A proline at the start of a short helix is the landmark of this site, offering a nonpolar ring among mostly polar neighbors. It belongs to the target, an HTH cro/C1-type domain-containing protein from Enterobacterales. Every structure and binding effect described here is a computed prediction, with no measurement behind it.

Target sequence: MNKKNMKSHPLSLRLKKLIEIKGISKSDMARICNVTPQSVNSWFARGSIGKDSAIKLSDALHVSVAWILGEGKIEELPIAESREVKSFLTKSETKLLSIFNKLPSSDKEKLIEDLEQKQKYYETLYEELSNLRSRS

Starting binder, a helical minibinder of 89 residues: PTEQELLEQMSEVLYELIAVAKKDGKDVDRALELFLKFEAGELTDDEMDEYEKLINELLEIGPNQSDEERALVIKYYELYAEWDKVDNQ

Predicted complex (target, then binder):
Amino acid sequence: MNKKNMKSHPLSLRLKKLIEIKGISKSDMARICNVTPQSVNSWFARGSIGKDSAIKLSDALHVSVAWILGEGKIEELPIAESREVKSFLTKSETKLLSIFNKLPSSDKEKLIEDLEQKQKYYETLYEELSNLRSRS
Amino acid sequence: PTEQELLEQMSEVLYELIAVAKKDGKDVDRALELFLKFEAGELTDDEMDEYEKLINELLEIGPNQSDEERALVIKYYELYAEWDKVDNQ
């Protein structure tokens, strides 16, 4: 019987790249997509994925659906800039992600830290205002 | 056990779960049809989405499961946990 270790479907190559770059496993994919392990295995073996699963991977991993389905260069893992199916992000959120993803890693980390501090400030303020209102 | 062996055992448990659910009076004819198509590699993209929904409904722990169904679901998730260990090593 011939070996199948050199078989490469366009989708399976993309999914292997996701495992490598995003540091996830097939079991992570099953949990993200809420599908059986057998279905995830079939994506790698048969090179096909359901539309709902492609969308769920796109949302969770911040990778465009188009890239997952084989569009563009595999070595350039794009930011989820494609909006073929979904428009739940506002225009400002889309712009924010586009800018963020072009920053060097150290600048990304610093920006996240700065945003986390701003978020904590507003959460504290909201709690203080809520406490004052509940006493009234 | 190998990843492939675990996946095969999980499929056998799913087939048995469908049979028991049918015996218990549940409407599972569509789930069976899609399961057989999945095993044969014949599902369309839309059928894959429907299949996953129907199988997830069968696997959901709840009050409408018989003891026999629940035992099979537990067995399925025990195999799932073993598969997860193999996949993460």
């Amino acid at each position: 019987m011939n070996k199948k270790n050199m078989k490469s479907h366009p989708l399976s190559l993309r999914l292997k790249k996701l495992i490598e770059i995003k540091g996830i496993s097939k079991s992570d994919m099953a949990r993200i997509c809420n599908v059986t392990p057998q279905s995830v295995n079939s994506w790698f073996a048969r090179g096909s994925i359901g539309k709902d699963s492609a969308i769920k991977l796109s949302d969770a991993l911040h990778v465009s659906v188009a890239w997952i389905l084989g569009e563009g260069k595999i070595e350039e893992l794009p930011i989820a800039e494609s909006r073929e199916v979904k428009s739940f992000l506002t225009k400002s959120e889309t712009k924010l992600l586009s800018i963020f993803n072009k920053l060097p890693s150290s600048d990304k980390e610093k920006l996240i830290e700065d945003l986390e501090q701003k978020q904590k400030y507003y959460e504290t303020l909201y709690e203080e205002l809520s406490n004052l209102r509940s006493r009234s | 056990p190998t990843e492939q062996e675990l996946l095969e055992q999980m499929s056998e448990v799913l087939y048995e779960l469908i049979a028991v659910a049918k015996k218990d009076g549940k409407d599972v004819d569509r789930a069976l049809e899609l399961f057989l198509k999945f095993e044969a590699g014949e599902l369309t993209d839309d059928e894959m989405d429907e299949y996953e929904k129907l199988i997830n409904e069968l696997l959901e722990i709840g009050p409408n499961q018989s003891d026999e169904e629940r035992a099979l679901v537990i067995k399925y998730y025990e195999l799932y946990a073993e598969w997860d260990k193999v996949d993460n090593q």

The proline is the target's P37, and the binder's L7, M10, Y80 and W83 gather around it. On one flank, the end of the binder's fourth helix and its tail meet the target's S25, K26 and S27. On the other, its second and third helices reach from the target's S39 toward K51 and D52. Each variant is built on, and compared with, the best design so far, called the template.

## Variant 1: E39Q

The binder's E39, in the second helix, only grazes the target's R46. With glutamine there, the prediction is essentially unchanged, and the template stays.

Q39 makes a hydrogen bond involving the backbone at the target's R46, while the binder's D84 loses its salt bridge to the target's R31. These changes may offset each other, or both may matter little.

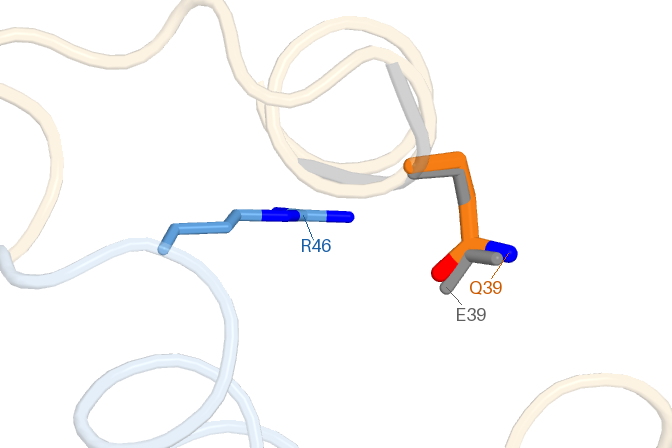
The binder's E39Q beside the target's R46, with the old side chain gray, the new one orange and target residues blue, as in all the close-ups. Each close-up shows one of several predicted models, with close polar atoms joined by dashes; the description keeps to bonds found in a majority of the models.

## Variant 2: E52V

In the binder's third helix, E52 rests against the target's V35 and hydrogen-bonds to the target's S39. Valine is disfavored by the calculation and is dropped.

V52 keeps the contact with V35 but has no polar group to offer S39. Glutamate probably suits this spot because it does both jobs, packing with its carbon stem and accepting a hydrogen bond at its tip.

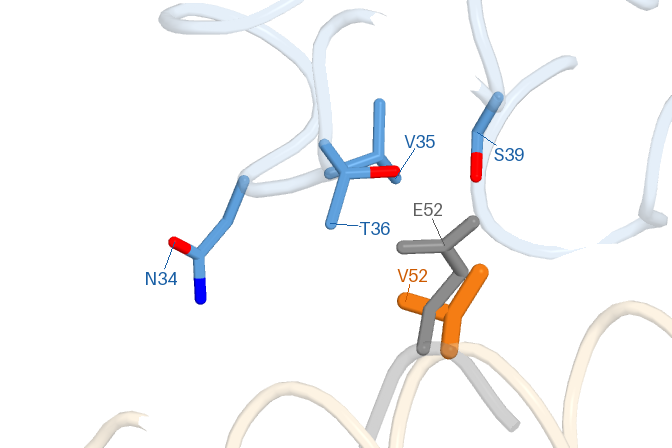
The binder's E52V with the target's N34, V35, T36 and S39.

## Variant 3: S11P

S11, in the binder's first helix, lies just within reach of the target's Q38. Proline comes out level with the template and is not adopted.

P11 packs against Q38, and the binder's W83 and D87 add contacts with the target's A30 and S27, respectively. Proline tends to strain the middle of a helix, which could cancel the benefit of this extra packing.

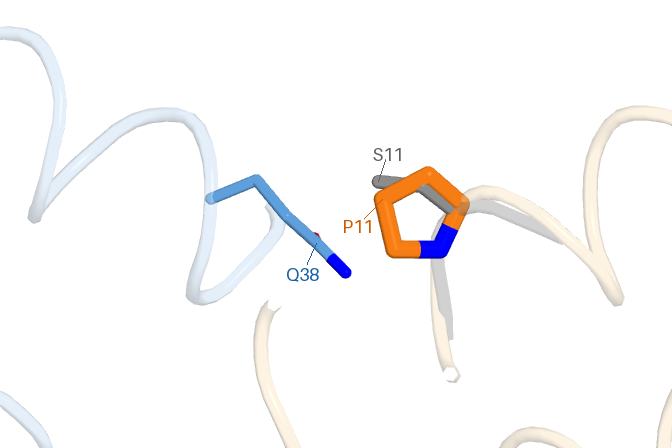
The binder's S11P next to the target's Q38.

## Variant 4: Y80W

The binder's Y80 projects from the fourth helix onto the target's P37. When it becomes tryptophan, the modelled interaction gets stronger, and this variant becomes the template.

W80 covers the target's T36 as well as P37. Elsewhere, the binder's M48 settles against the target's G50 and the binder's Y76 against Q38, although the salt bridge from D84 to the target's R31 disappears. The broader ring plausibly shields more of this small nonpolar patch and seats the binder more snugly.

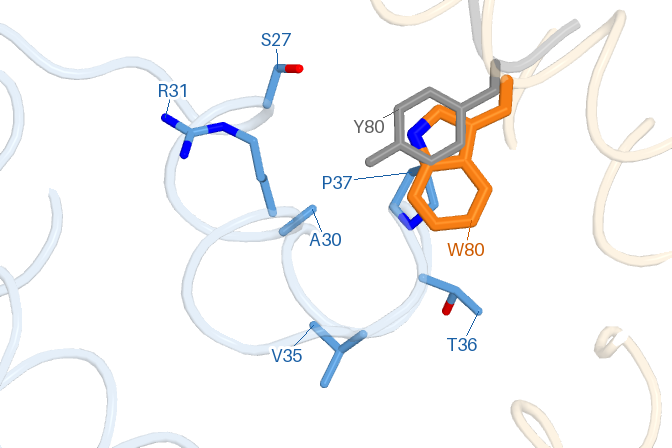
The binder's Y80W among the target's S27, A30, R31, V35, T36 and P37.

## Variant 5: D46E, E52H and N56I

All three mutations fall in the binder's third helix. D46 forms a salt bridge with the target's K51, E52 engages the target's V35 and S39, and N56 hydrogen-bonds to the backbone of the target's N34. The combination is less likely to bind, by the model, so it is set aside.

E46 finds no steady partner, H52 keeps only the packing against V35, and I56 merely brushes the target. The binder's M48 and D49 also pull away from the target's G50, and D49 loses its bond to the K51 backbone. No single mutation can be blamed, but this helix seems to depend on well-placed polar groups.

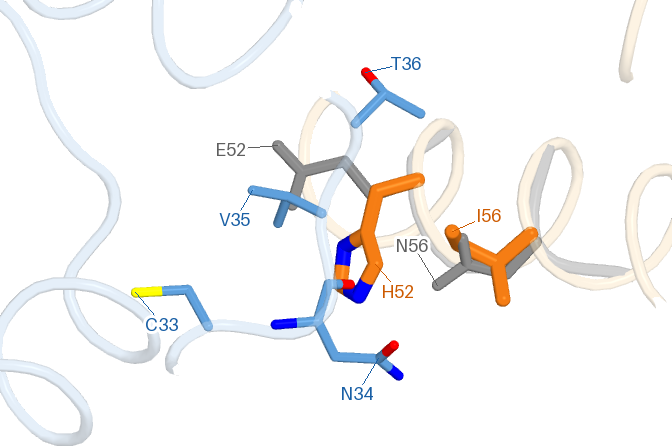
The binder's E52H and N56I near the target's C33, N34, V35 and T36.

## Variant 6: L14F, I55V and D87S

The binder's L14 and I55 make only glancing contact with the target's Q38 and T36, respectively. D87, in the tail, lies against the target's K26 and S27, hydrogen-bonding to their backbone and to S25. The calculation has no real preference between this variant and the template, which is retained.

F14 has no steady contact, V55 remains marginal, and S87 gives up the hydrogen bonds, while the binder's W80 gains contact with the target's V35. The tail's polar network may be worth less than it appears, perhaps because water satisfies such exposed groups equally well, though the other mutations could mask a loss.

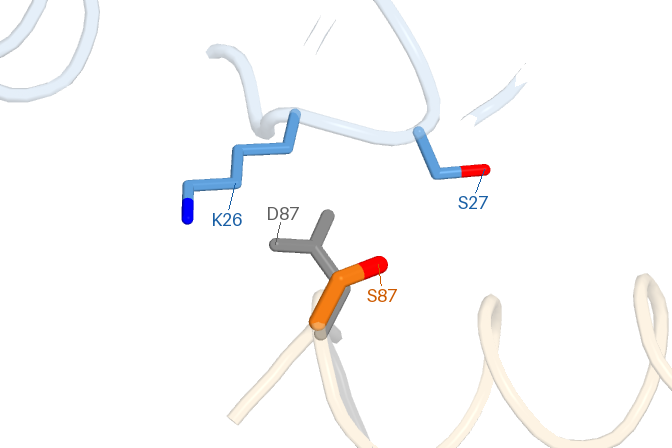
The binder's D87S beside the target's K26 and S27.

## Variant 7: F38I

F38, on the binder's second helix, lies across the target's Q38, S39 and S42 and has a backbone hydrogen bond with R46. Isoleucine comes out far behind in the prediction and is discarded.

The model no longer places the binder with confidence, so there are no reliable new contacts to describe. A flat aromatic ring can likely spread over these polar side chains in a way that a shorter, branched group cannot. Hydrophobic character alone appears insufficient here.

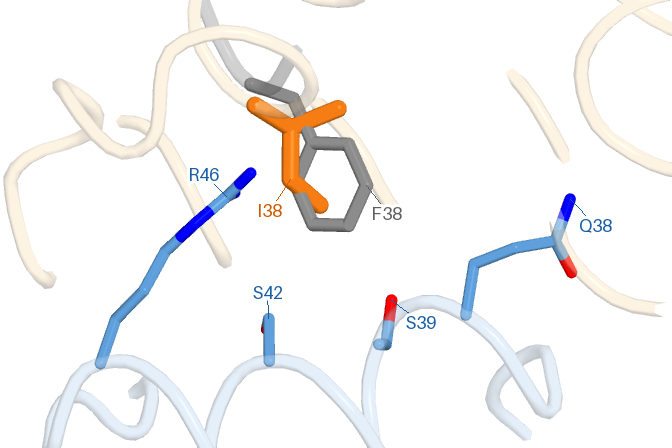
The binder's F38I, laid onto the template's pose, with the target's Q38, S39, S42 and R46.

## Variant 8: L7E, M10F and S11D

In the binder's first helix, L7 packs against the target's P37, Q38 and N41, M10 touches P37, and S11 skims Q38. Replacing all three leaves the modelled interaction about as strong as before, and none is carried forward.

E7 hydrogen-bonds to the target's N41 and D11 to Q38, while F10 covers both P37 and Q38. New polar bonds and a larger ring may together make up for the leucine's lost packing.

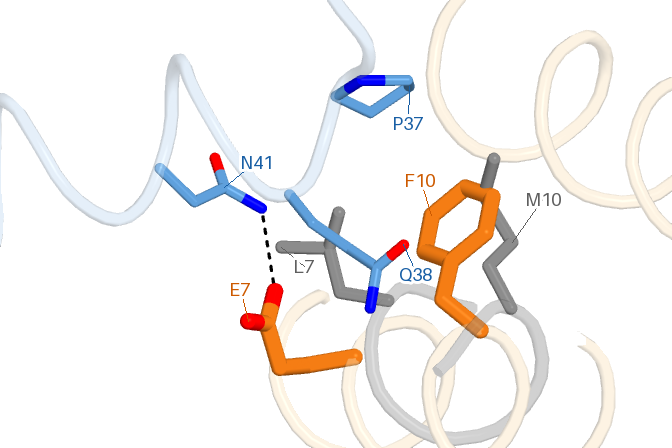
The binder's L7E and M10F facing the target's P37, Q38 and N41.

## Variant 9: D84A

The binder's D84, late in the fourth helix, hydrogen-bonds to the target's S27. Alanine makes no appreciable difference to the prediction, so the template keeps D84.

A84 cannot form that bond and hardly reaches S27. Because this mutation stands alone, it is good evidence that the bond contributes little in the model.

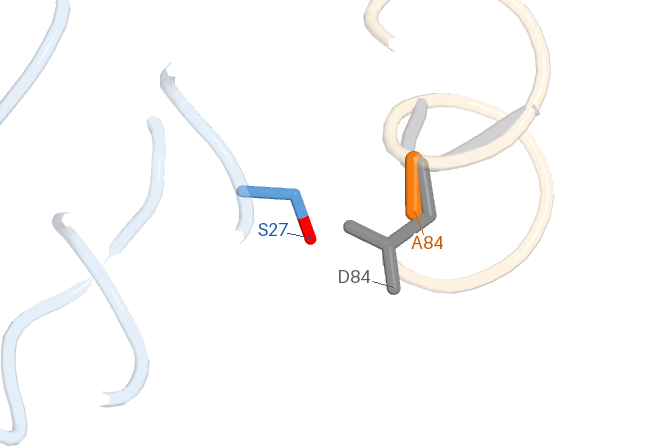
The binder's D84A near the target's S27.

## Variant 10: D45Q, D84A and D87Q

D45, in the binder's third helix, hovers at the edge of the target's S48 to K51. D84 bonds to the target's S27, and D87 holds its network with S25, K26 and S27. This set is favored by the calculation, and all three mutations enter the template.

Q45 hydrogen-bonds to the backbone of the target's I49 and packs along G50 and K51. A84 scarcely meets S27, and Q87 simply rests on K26. Glutamine's longer reach at position 45 is an attractive explanation, since D84A was neutral alone, but it cannot be separated from D87Q or from a joint effect.

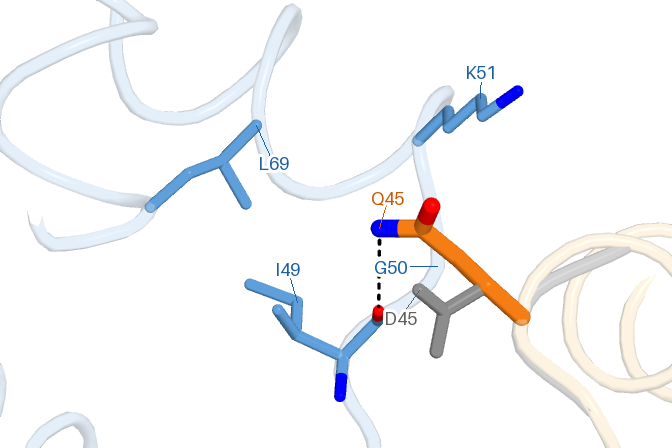
The binder's D45Q with the target's I49, G50, K51 and L69.

## Variant 11: W83F

The binder's W83, in the fourth helix, spans the target's K26, S27 and P37. With phenylalanine, the modelled interaction gets much weaker, and tryptophan stays.

F83 still reaches S27 and P37 but loses K26, and a new contact between the binder's W80 and the target's A30 does not compensate. Tryptophan's double ring is probably needed to bridge the proline and the lysine's carbon chain.

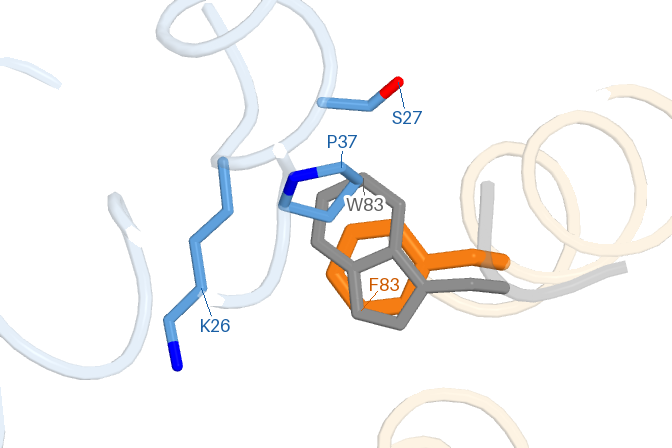
The binder's W83F against the target's K26, S27 and P37.

## Variant 12: Q45A, W80Y and Q87T

The binder's Q45 engages the target's I49, G50 and K51, W80 covers the target's T36 and P37, and Q87 leans on K26. The variant comes out behind in the prediction and is not kept.

A45 loses the backbone bond, Y80 retreats to P37 alone, and T87 still touches K26. The binder's M48 and Y76 lose packing too, although its W83 and N88 gain contacts. The result agrees with the earlier preference for tryptophan at position 80, but either of the other mutations may share the cost.

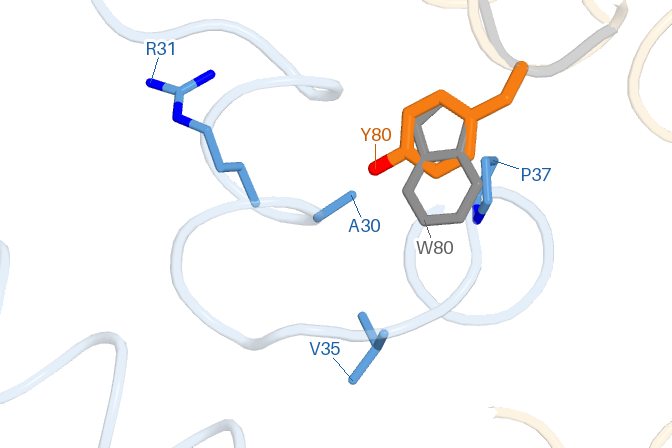
The binder's W80Y with the target's A30, R31, V35 and P37.

## Variant 13: D49E

D49, in the binder's third helix, nestles against the target's G50, K51 and D52. It hydrogen-bonds to the backbone of the latter two, despite sharing D52's negative charge. The calculation disfavors glutamate, leaving the template as it is.

E49 loses the backbone bonds yet remains close to D52, and the binder's Q45 and M48 also lose contacts. Aspartate seems to be just the length to cap the exposed backbone NH groups where this target helix begins. An extra methylene likely spoils that fit while preserving the repulsion.

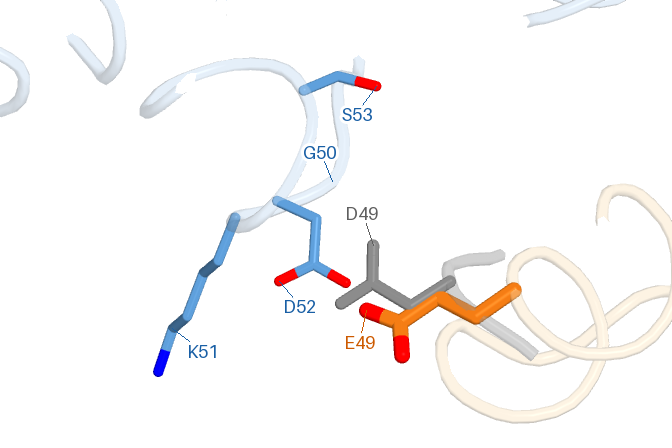
The binder's D49E beside the target's G50, K51, D52 and S53.

## Variant 14: Y77K

Y77 sits in the binder's fourth helix and has no steady contact with the target. The lysine variant is more likely to bind, by the model, and takes over as the template.

K77 has no steady contact either, so the interface does not explain the gain. An indirect effect on the fold or charge of this acidic binder is possible, but speculative.

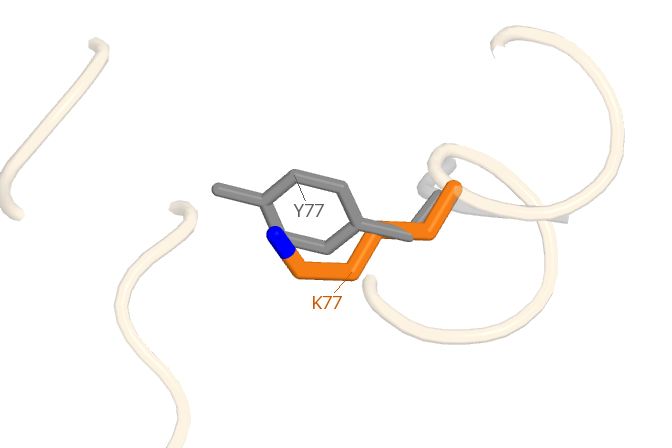
The binder's Y77K, with no target residue close enough to be drawn.

## Variant 15: L7S

The binder's L7 lies against the target's P37, Q38 and N41. Shortening it to serine weakens the modelled interaction, so leucine is retained.

S7 leaves P37 and makes only faint contact with Q38 and N41. Glutamate was tolerated here in variant 8, but it reached N41 and came with mutations at positions 10 and 11. Serine probably removes the packing without supplying anything in return.

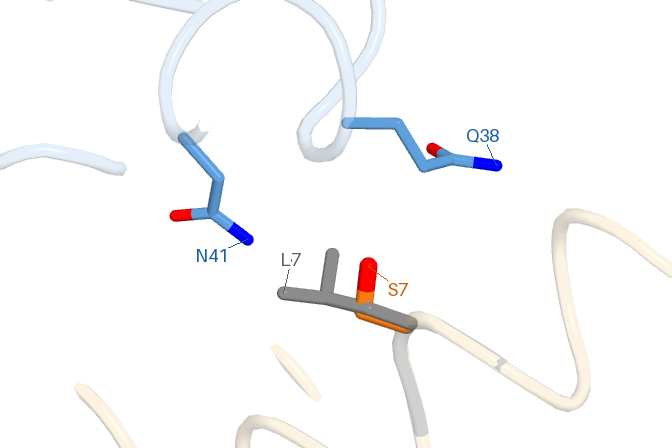
The binder's L7S near the target's Q38 and N41.

## Variant 16: E60N

E60, in a loop after the binder's third helix, has no lasting contact with the target. Asparagine is neither favored nor disfavored by the calculation and is not taken up.

N60 also stays clear of the target, which likely explains why removing the charge matters so little.

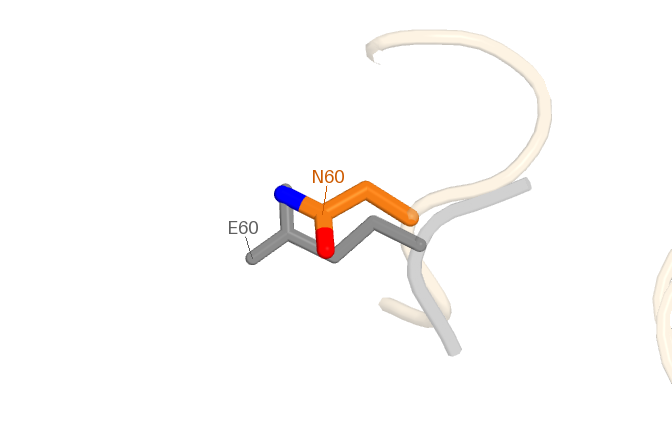
The binder's E60N, with no target residue near enough to be shown.

## What this target wants

The best design overall is variant 14, carrying D45Q, Y77K, Y80W, D84A and D87Q. It comes out far ahead of the starting binder in the prediction, with a confidently modelled interface.

Final sequence: PTEQELLEQMSEVLYELIAVAKKDGKDVDRALELFLKFEAGELTQDEMDEYEKLINELLEIGPNQSDEERALVIKYKELWAEWAKVQNQ

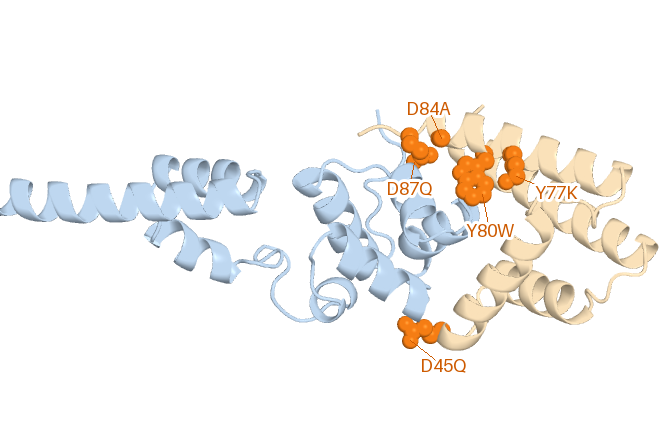
The whole final complex, with the target pale blue, the binder pale orange and the side chains that differ from the start as orange spheres.

The predictions favor large aromatic side chains at the heart of the interface. The binder's W83 bridges the target's K26 and P37, W80 covers V35 to P37, and F38 lies over Q38, S39 and S42. The binder's L7 completes the packing around the proline.

Along the binder's third helix, they favor polar groups of the right length: D49 for the backbone of the target's K51 and D52, and E52 for the target's V35 and S39. The binder's Q45, D46 and N56 fit the same pattern, though each was changed only alongside other mutations. Lysine is preferred to tyrosine at binder position 77, for reasons the contacts leave open.

The model argues against smaller side chains at binder positions 38, 80 and 83, serine at 7, a longer acid at 49 and loss of the polar tip at 52. Hydrogen bonds from binder positions 84 and 87 appear dispensable, so the predictions give priority to broad packing around the proline and a precise polar fit beside it.